Target, the Arf-GAP domain of the uncharacterized Schizosaccharomyces pombe protein C824.09c: ALVLKSLLREPYNKVCADCKRNEQPRWASWNLGVFICIRCSGVHRSLGVHVSRVKSVDLDSWTDEQTENMTRWGNERANLYWEAKLAGGHVPSDSKIATFIKTKYEFKKWVLYPEIPSPE

Starting binder, an antibody Fv (VH and VL): VH: QVQLVQSGAEVKKPGSSVKVSCKASGYSALEYLDEWVRQAPGQGLEWMGIIDIEFDAEDYNQRFKGRVTITADESTSTAYMELSSLRSEDTAVYYCARRDLRKNKVLDLWGQGTLVTVSS VL: DIVMTQTPLSLSVTPGQPASISCRSSQSLLFFGRYTVLHWYLQKPGQSPQLLIYEGSKRFSGVPDRFSGSGSGTDFTLKISRVEAEDVGVYYCMQDLQKSLTFGQGTKLEIK

Backbone model:
Amino acid sequence: ALVLKSLLREPYNKVCADCKRNEQPRWASWNLGVFICIRCSGVHRSLGVHVSRVKSVDLDSWTDEQTENMTRWGNERANLYWEAKLAGGHVPSDSKIATFIKTKYEFKKWVLYPEIPSPE
Amino acid sequence: QVQLVQSGAEVKKPGSSVKVSCKASGYSALEYLDEWVRQAPGQGLEWMGIIDIEFDAEDYNQRFKGRVTITADESTSTAYMELSSLRSEDTAVYYCARRDLRKNKVLDLWGQGTLVTVSS
Amino acid sequence: DIVMTQTPLSLSVTPGQPASISCRSSQSLLFFGRYTVLHWYLQKPGQSPQLLIYEGSKRFSGVPDRFSGSGSGTDFTLKISRVEAEDVGVYYCMQDLQKSLTFGQGTKLEIK
């Protein structure tokens, strides 16, 4: 809880990792290490737990492991991996956000390597 | 058969523009990122930019100071590179190349090249 | 931009002899401390570049096993154990770590 509050003060974590528009995200994908808005969290849930494991920052309980993974990633570092080849820092429109999130994490379109690196 | 076919050689005057096409055949253009590289006579390779045809998003080498524009026609699986305000030092062979998004994520397919000659 | 420096710039080899090409980057090419984003290309005379080695050491499909890549961090080597006439061309290393890709100057391999 205190660690998550501290992480949310970091500039890159103050805006949703995916839509890049919604401020002060209060949801997270703890296995991917990203802070996301409620709308994008809904899209993440539709991908299945084998891709994304969603929690509320405010309403769910967090293990030390889950909190530590958010510390090791965060939006900036996670997007260096997931959006490595995303041209122009592209920001998806509202009509394309669901497709964008699926393309990003399920199809891994913009990664340099498909094996997700250890956060170490 | 999988290949990238580029438009033919061009001779241009300084100050004009050139538009080179790159058509993918044998696969969906949405499954690749299209990148452009040029090679002046007797010189090495210089990256120019990238387009994501699915999201119509692009990035450019800042060296070209906005003279390069990359576009695409999703319906024909064709990307286009336009270089404006041509100078004699823009004489080069221009290649399109495709980053395979399903396997190794590396530039593994190259067009045949298009010679653009800029002469006064 | 990451600067890629190749040595030698030119190489003349008797058929059947080994060849070795070095590539040095101005900064580490480890992605997330683990993955090497360094690739080798061959451009044969009159042809487009073709991928030989990716991720520092992995041979691309159809590339003969006489080609090998090694190195990590900032220092990389491409080796040809027994040069053949079809190996003539210019070899380029390329970094794929940044969005703006950069290539080495090229190493021209000739048969003497």

The site combines helices and loops. Target Trp73, Leu80, Tyr81, Leu112, Tyr113 and Pro117 offer a largely hydrophobic surface to CDR-L1. Target Phe100, Thr103, Lys109 and Trp110 face CDR-H2, while target Lys85 meets both antibody chains.

Numbering runs sequentially along each chain, without an antibody scheme. Each mutant is built on, and compared with, the incumbent, the best design so far. All structures and outcomes here are computed predictions, untested by experiment.

## Mutant 1

With light-chain Phe32Ile and Thr36Ile, affinity probably sinks below the incumbent's. Light-chain Phe32 lies against target Trp73, Arg77, Leu80, Tyr81 and Pro117, and isoleucine loses Leu80 and Pro117. Light-chain Ile36 gains a backbone hydrogen bond to target Tyr113, apparently too little compensation. The starting design stays.

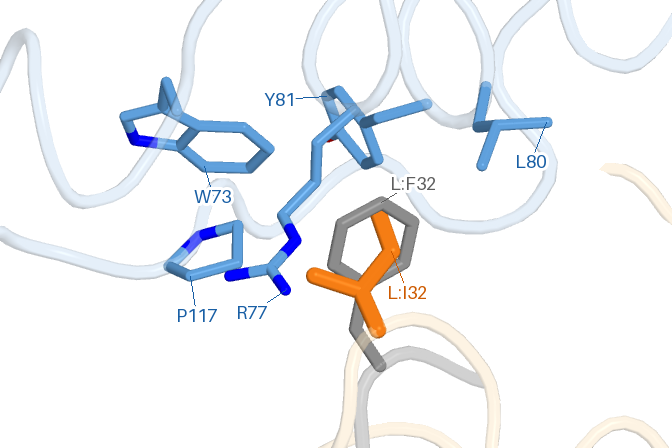
Light-chain Phe32Ile, with the old side chain gray, the new one orange, and target Trp73, Arg77, Leu80, Tyr81 and Pro117 blue. In every panel, a dashed line is a polar contact in that particular model; the text goes by what most predictions agree on, which may be fewer bonds.

## Mutant 2

Incorporating heavy-chain Asn104Ile and light-chain Phe32Leu is predicted to reduce affinity, so both are dropped. Heavy-chain position 104 has no lasting contact either way, while the leucine retains only target Tyr81 and Pro117. Although neither mutant so far isolates light-chain position 32, both suggest that a branched side chain covers this patch less well than a flat ring.

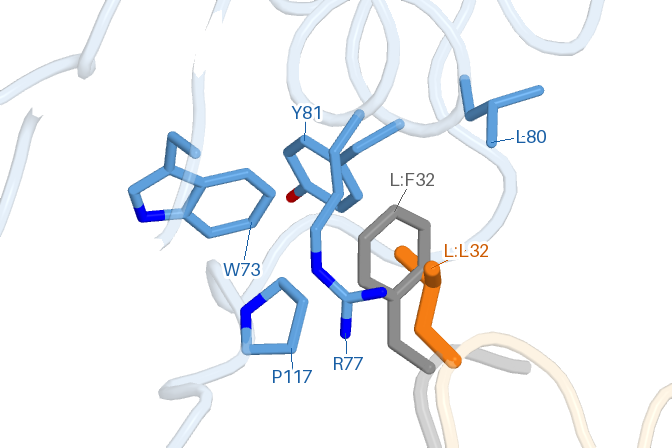
Light-chain Phe32Leu beside target Trp73, Arg77, Leu80, Tyr81 and Pro117.

## Mutant 3

Introduced together, light-chain Tyr35Ile and Asp96Leu are neutral for predicted binding and are not kept. The isoleucine still touches target Tyr113 but loses Pro117 and a hydrogen bond to the Glu115 backbone. The leucine trades a salt bridge with target Lys85 for contact with Leu112. Heavy-chain Glu35 now pairs with that lysine, which may cushion the loss.

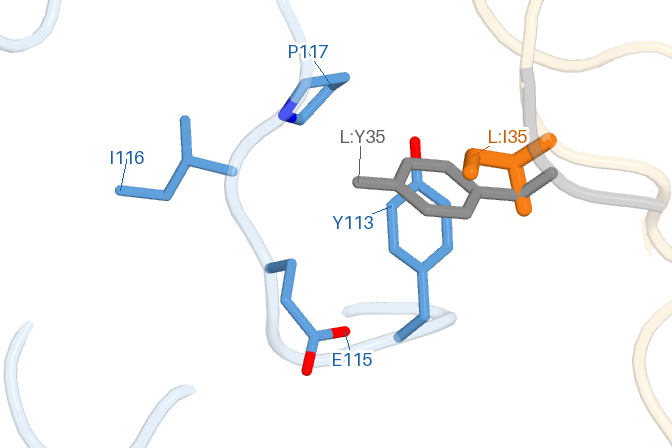
Light-chain Tyr35Ile beside target Tyr113, Glu115, Ile116 and Pro117.

## Mutant 4

The binder with heavy-chain Asp52Gln and light-chain Phe31Trp is expected to underperform the incumbent and is set aside. Glutamine preserves a hydrogen bond to target Trp110 but gives up the salt bridge to Lys109. Tryptophan adds target Ala84 and Tyr113 to the existing Tyr81 and Leu112 contacts, while neighboring side chains lose some packing. Either the missing charge or the extra bulk could be responsible.

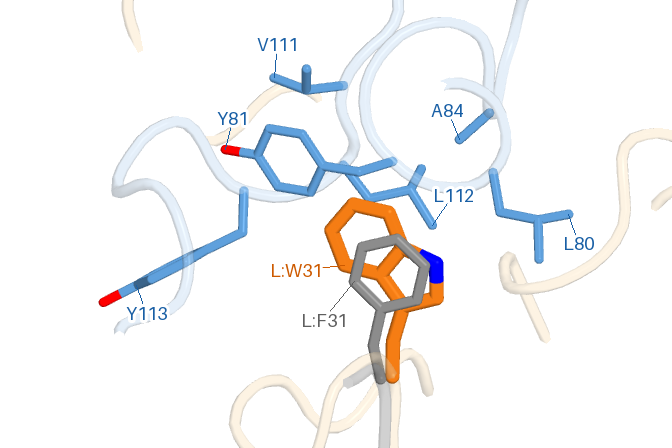
Light-chain Phe31Trp beside target Tyr81, Ala84, Leu112 and Tyr113.

## Mutant 5

With heavy-chain Glu54Gln and light-chain Tyr35His, the binder's modelled hold on the target is slightly stronger, making this the new incumbent. Glutamine exchanges a salt bridge with target Lys109 for hydrogen bonds to both Thr103 and Lys109; an amide can donate as well as accept. Histidine keeps only target Tyr113. The small gain cannot be assigned to either substitution alone.

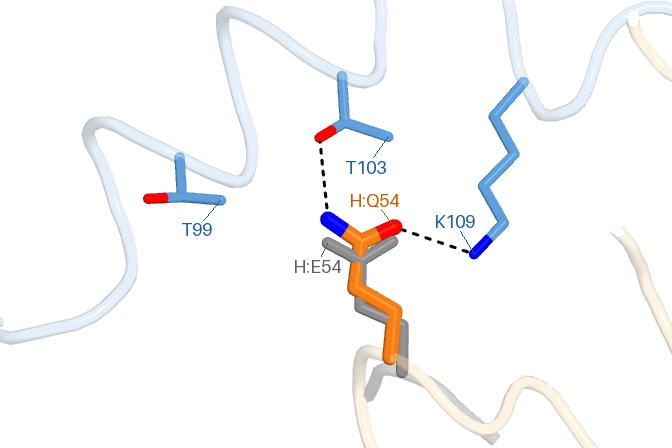
Heavy-chain Glu54Gln beside target Thr99, Thr103 and Lys109.

## Mutant 6

After heavy-chain Glu31Ile and Leu101Thr, the binder shows a slight predicted gain in affinity, and both carry forward. Heavy-chain position 31 makes no persistent contact, and threonine rests against target Lys109 as leucine does. Heavy-chain Phe55 picks up target Lys96, but the contacts offer no clear explanation.

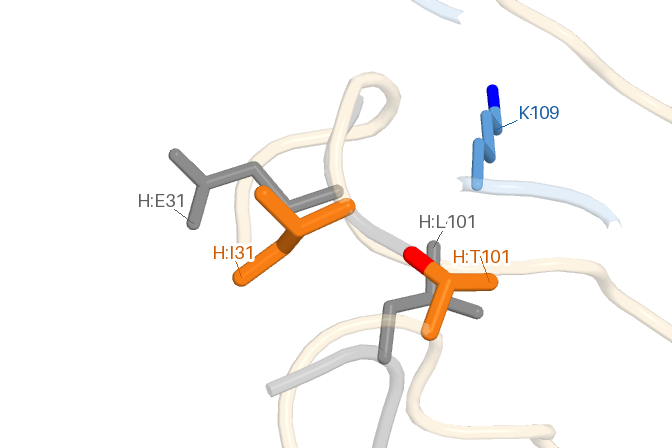
Heavy-chain Leu101Thr and Glu31Ile, shown with target Lys109.

## Mutant 7

With heavy-chain Phe55His and light-chain His35Trp, affinity probably stays level with the incumbent's, and neither is retained. The more polar histidine keeps target Thr103 and Trp110 but releases His90, Lys96, Thr99 and Phe100. Tryptophan extends beyond target Tyr113 to Glu115 and Pro117. A loss on one chain may offset a gain on the other, or both may matter little.

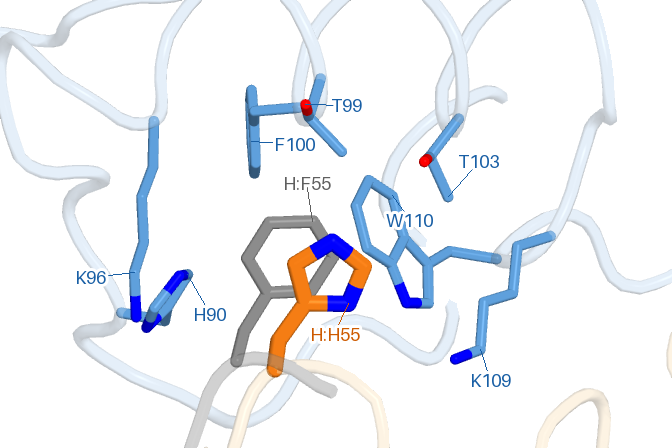
Heavy-chain Phe55His beside target His90, Lys96, Thr99, Phe100, Thr103 and Trp110.

## Mutant 8

Incorporating heavy-chain Ala29Gln and Tyr32Gln is not expected to alter affinity, so the incumbent stands. Before and after, the first position has no stable contact and the second only grazes target Lys109. Their peripheral location may explain the tolerance, although heavy-chain Phe55 loses some packing.

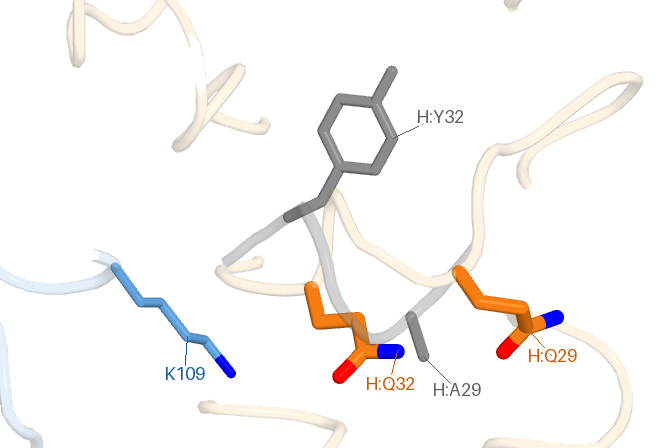
Heavy-chain Tyr32Gln and Ala29Gln, shown with target Lys109.

## Mutant 9

Introduced into this binder, light-chain His35Lys and Asp96Thr make a neutral change to computed binding and go no further. The new lysine keeps target Tyr113 and adds a salt bridge to Glu115. Threonine forfeits the bridge to target Lys85, and heavy-chain Glu35 again steps in, suggesting that either chain can supply the acidic partner.

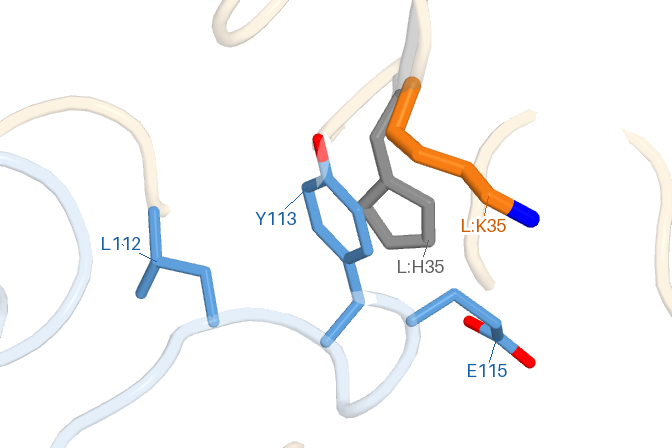
Light-chain His35Lys beside target Leu112, Tyr113 and Glu115.

## Mutant 10

The binder with heavy-chain Glu58Asn and light-chain Gln98Glu matches the incumbent in predicted affinity and does not replace it. Heavy-chain position 58 goes from brushing target Ala87 and Gly88 to a backbone-to-backbone hydrogen bond with Gly88. Light-chain position 98 loses its backbone hydrogen bond to target Lys85, plausibly an even exchange.

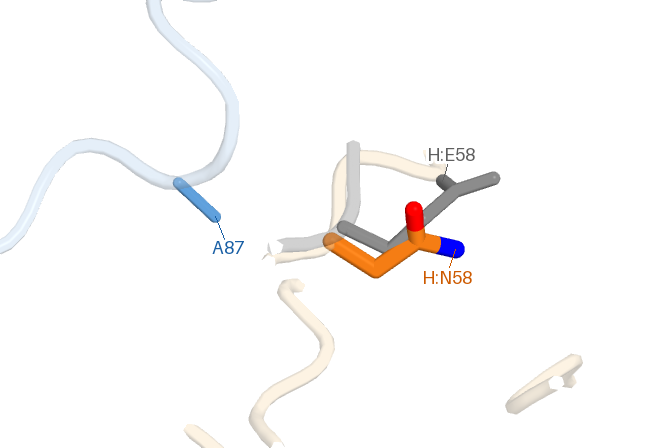
Heavy-chain Glu58Asn beside target Ala87.

## Mutant 11

With light-chain Phe32Tyr and Leu101Glu, the modelled hold is essentially unchanged, and the incumbent remains. Tyrosine keeps target Trp73, Tyr81 and Pro117, loses Leu80, reaches Pro119 and hydrogen-bonds to the Arg77 backbone. Set against isoleucine and leucine, this supports a preference for an aromatic ring. The glutamate takes over the salt bridge to target Lys85 from light-chain Asp96.

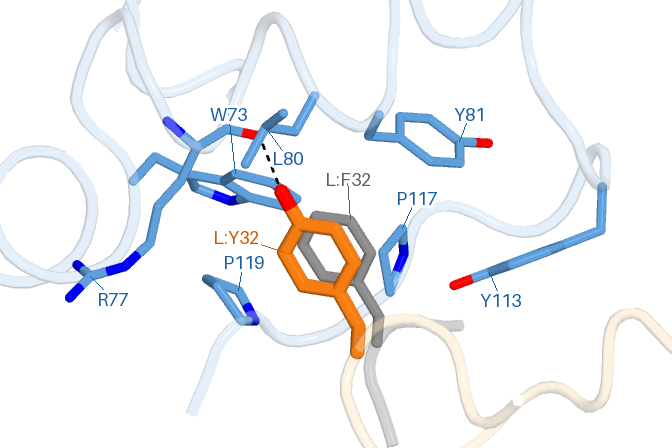
Light-chain Phe32Tyr beside target Trp73, Arg77, Leu80, Tyr81, Pro117 and Pro119.

## Mutant 12

After heavy-chain Gln54Glu and Lys105Arg, the binder is predicted to show parity with the incumbent, so neither is adopted here. Glutamate restores the salt bridge to target Lys109 but loses hydrogen bonds to Lys96 and Thr103. Arginine maintains the hydrogen bond to the target Lys108 backbone and contact with Val111, while letting go of Leu112 and Pro114.

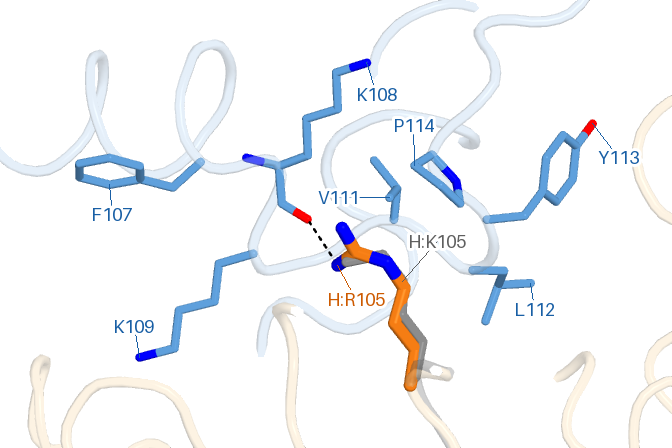
Heavy-chain Lys105Arg beside target Lys108, Val111, Leu112 and Pro114.

## Mutant 13

With heavy-chain Gln54Leu and light-chain His35Tyr, affinity probably stays level, leaving the incumbent in place. Leucine cannot form the side-chain hydrogen bonds to target Thr103 and Lys109, although its backbone still bonds to Lys96. Tyrosine adds target Pro117 to the Tyr113 contact. Those hydrogen bonds may be worth little, or the added packing may compensate.

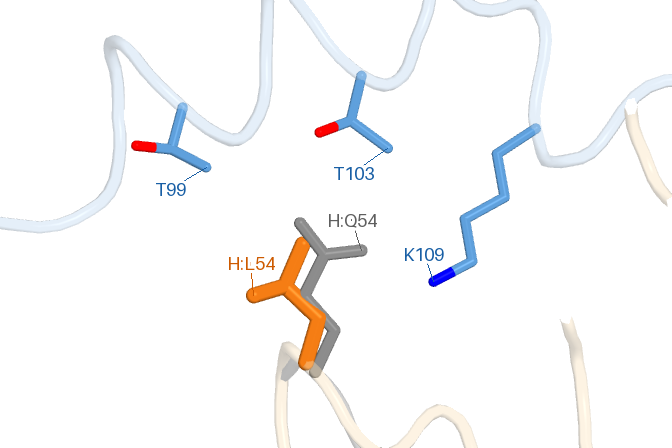
Heavy-chain Gln54Leu beside target Thr99, Thr103 and Lys109.

## Mutant 14

Incorporating heavy-chain Glu58Ile and Lys105Arg is predicted to boost affinity, and this mutant becomes the incumbent. Isoleucine only skims target Ala87. Arginine keeps the bond to the target Lys108 backbone and contacts with Val111 and Pro114, losing Leu112. These contacts do not explain the gain. Since the same arginine appears in the neutral mutant 12, either isoleucine helps here or heavy-chain Gln54Glu masks a benefit there.

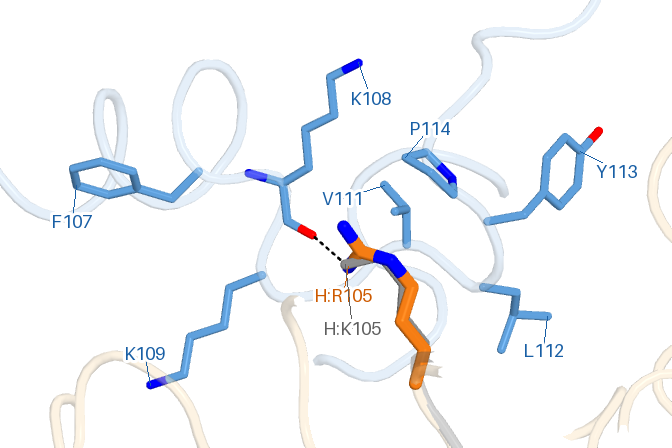
Heavy-chain Lys105Arg beside target Phe107, Lys108, Val111, Leu112 and Pro114.

## Mutant 15

Introduced together, heavy-chain Phe55Gln and Arg102Ile are a slight setback for predicted binding and are discarded. Glutamine retains target Trp110 but loses Lys96, Thr99, Phe100 and Thr103. Isoleucine lacks the arginine's contact with target Phe107. Reduced packing is a likely cause, though either substitution could contribute.

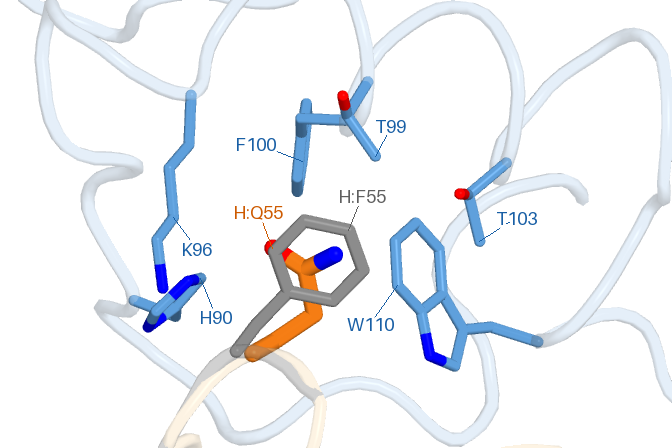
Heavy-chain Phe55Gln beside target Lys96, Thr99, Phe100, Thr103 and Trp110.

## The resulting design

The best design overall is mutant 14: VH: QVQLVQSGAEVKKPGSSVKVSCKASGYSALIYLDEWVRQAPGQGLEWMGIIDIQFDAIDYNQRFKGRVTITADESTSTAYMELSSLRSEDTAVYYCARRDTRKNRVLDLWGQGTLVTVSS VL: DIVMTQTPLSLSVTPGQPASISCRSSQSLLFFGRHTVLHWYLQKPGQSPQLLIYEGSKRFSGVPDRFSGSGSGTDFTLKISRVEAEDVGVYYCMQDLQKSLTFGQGTKLEIK

It carries heavy-chain Glu31Ile, Glu54Gln, Glu58Ile, Leu101Thr and Lys105Arg, plus light-chain Tyr35His. It is predicted to bind far better than the starting design, and its interface is modelled with confidence.

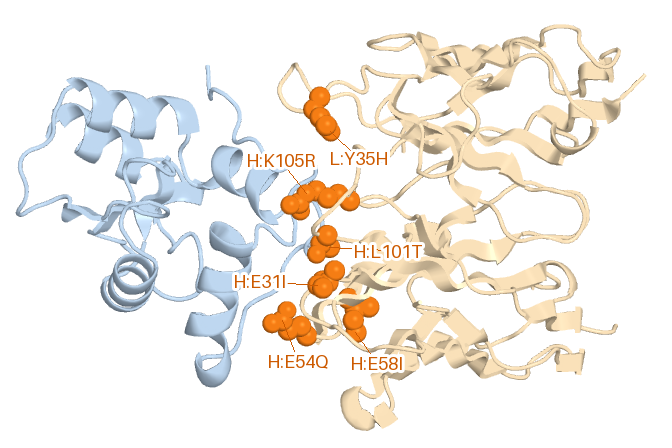
The final complex, with the target pale blue, the binder pale orange and side chains that differ from the start as orange spheres.

## What this target wants

On the light chain, the predictions favor phenylalanine or tyrosine at position 32, spanning target Trp73, Tyr81 and Pro117, with light-chain Phe31 covering target Tyr81 and Leu112. Light-chain position 35 appears permissive, as every side chain tried reaches target Tyr113. Target Lys85 consistently finds an acidic partner, whether light-chain Asp96, light-chain Glu101 or heavy-chain Glu35.

On the heavy chain, the favored arrangement has Asp52 engaging target Lys109 and Trp110, a ring at position 55 against target Thr103 and Trp110, and a long basic side chain at 105 reaching the target Lys108 backbone. Each improving mutant also replaces a heavy-chain glutamate, at 31, 54 or 58, with an uncharged residue. That hints at a benefit from less negative charge, but paired substitutions leave it unproven.

The predictions argue against branched aliphatic residues at light-chain position 32, against losing the heavy-chain Asp52 charge while enlarging light-chain Phe31, and, more mildly, against removing the packing of heavy-chain Phe55 and Arg102 together.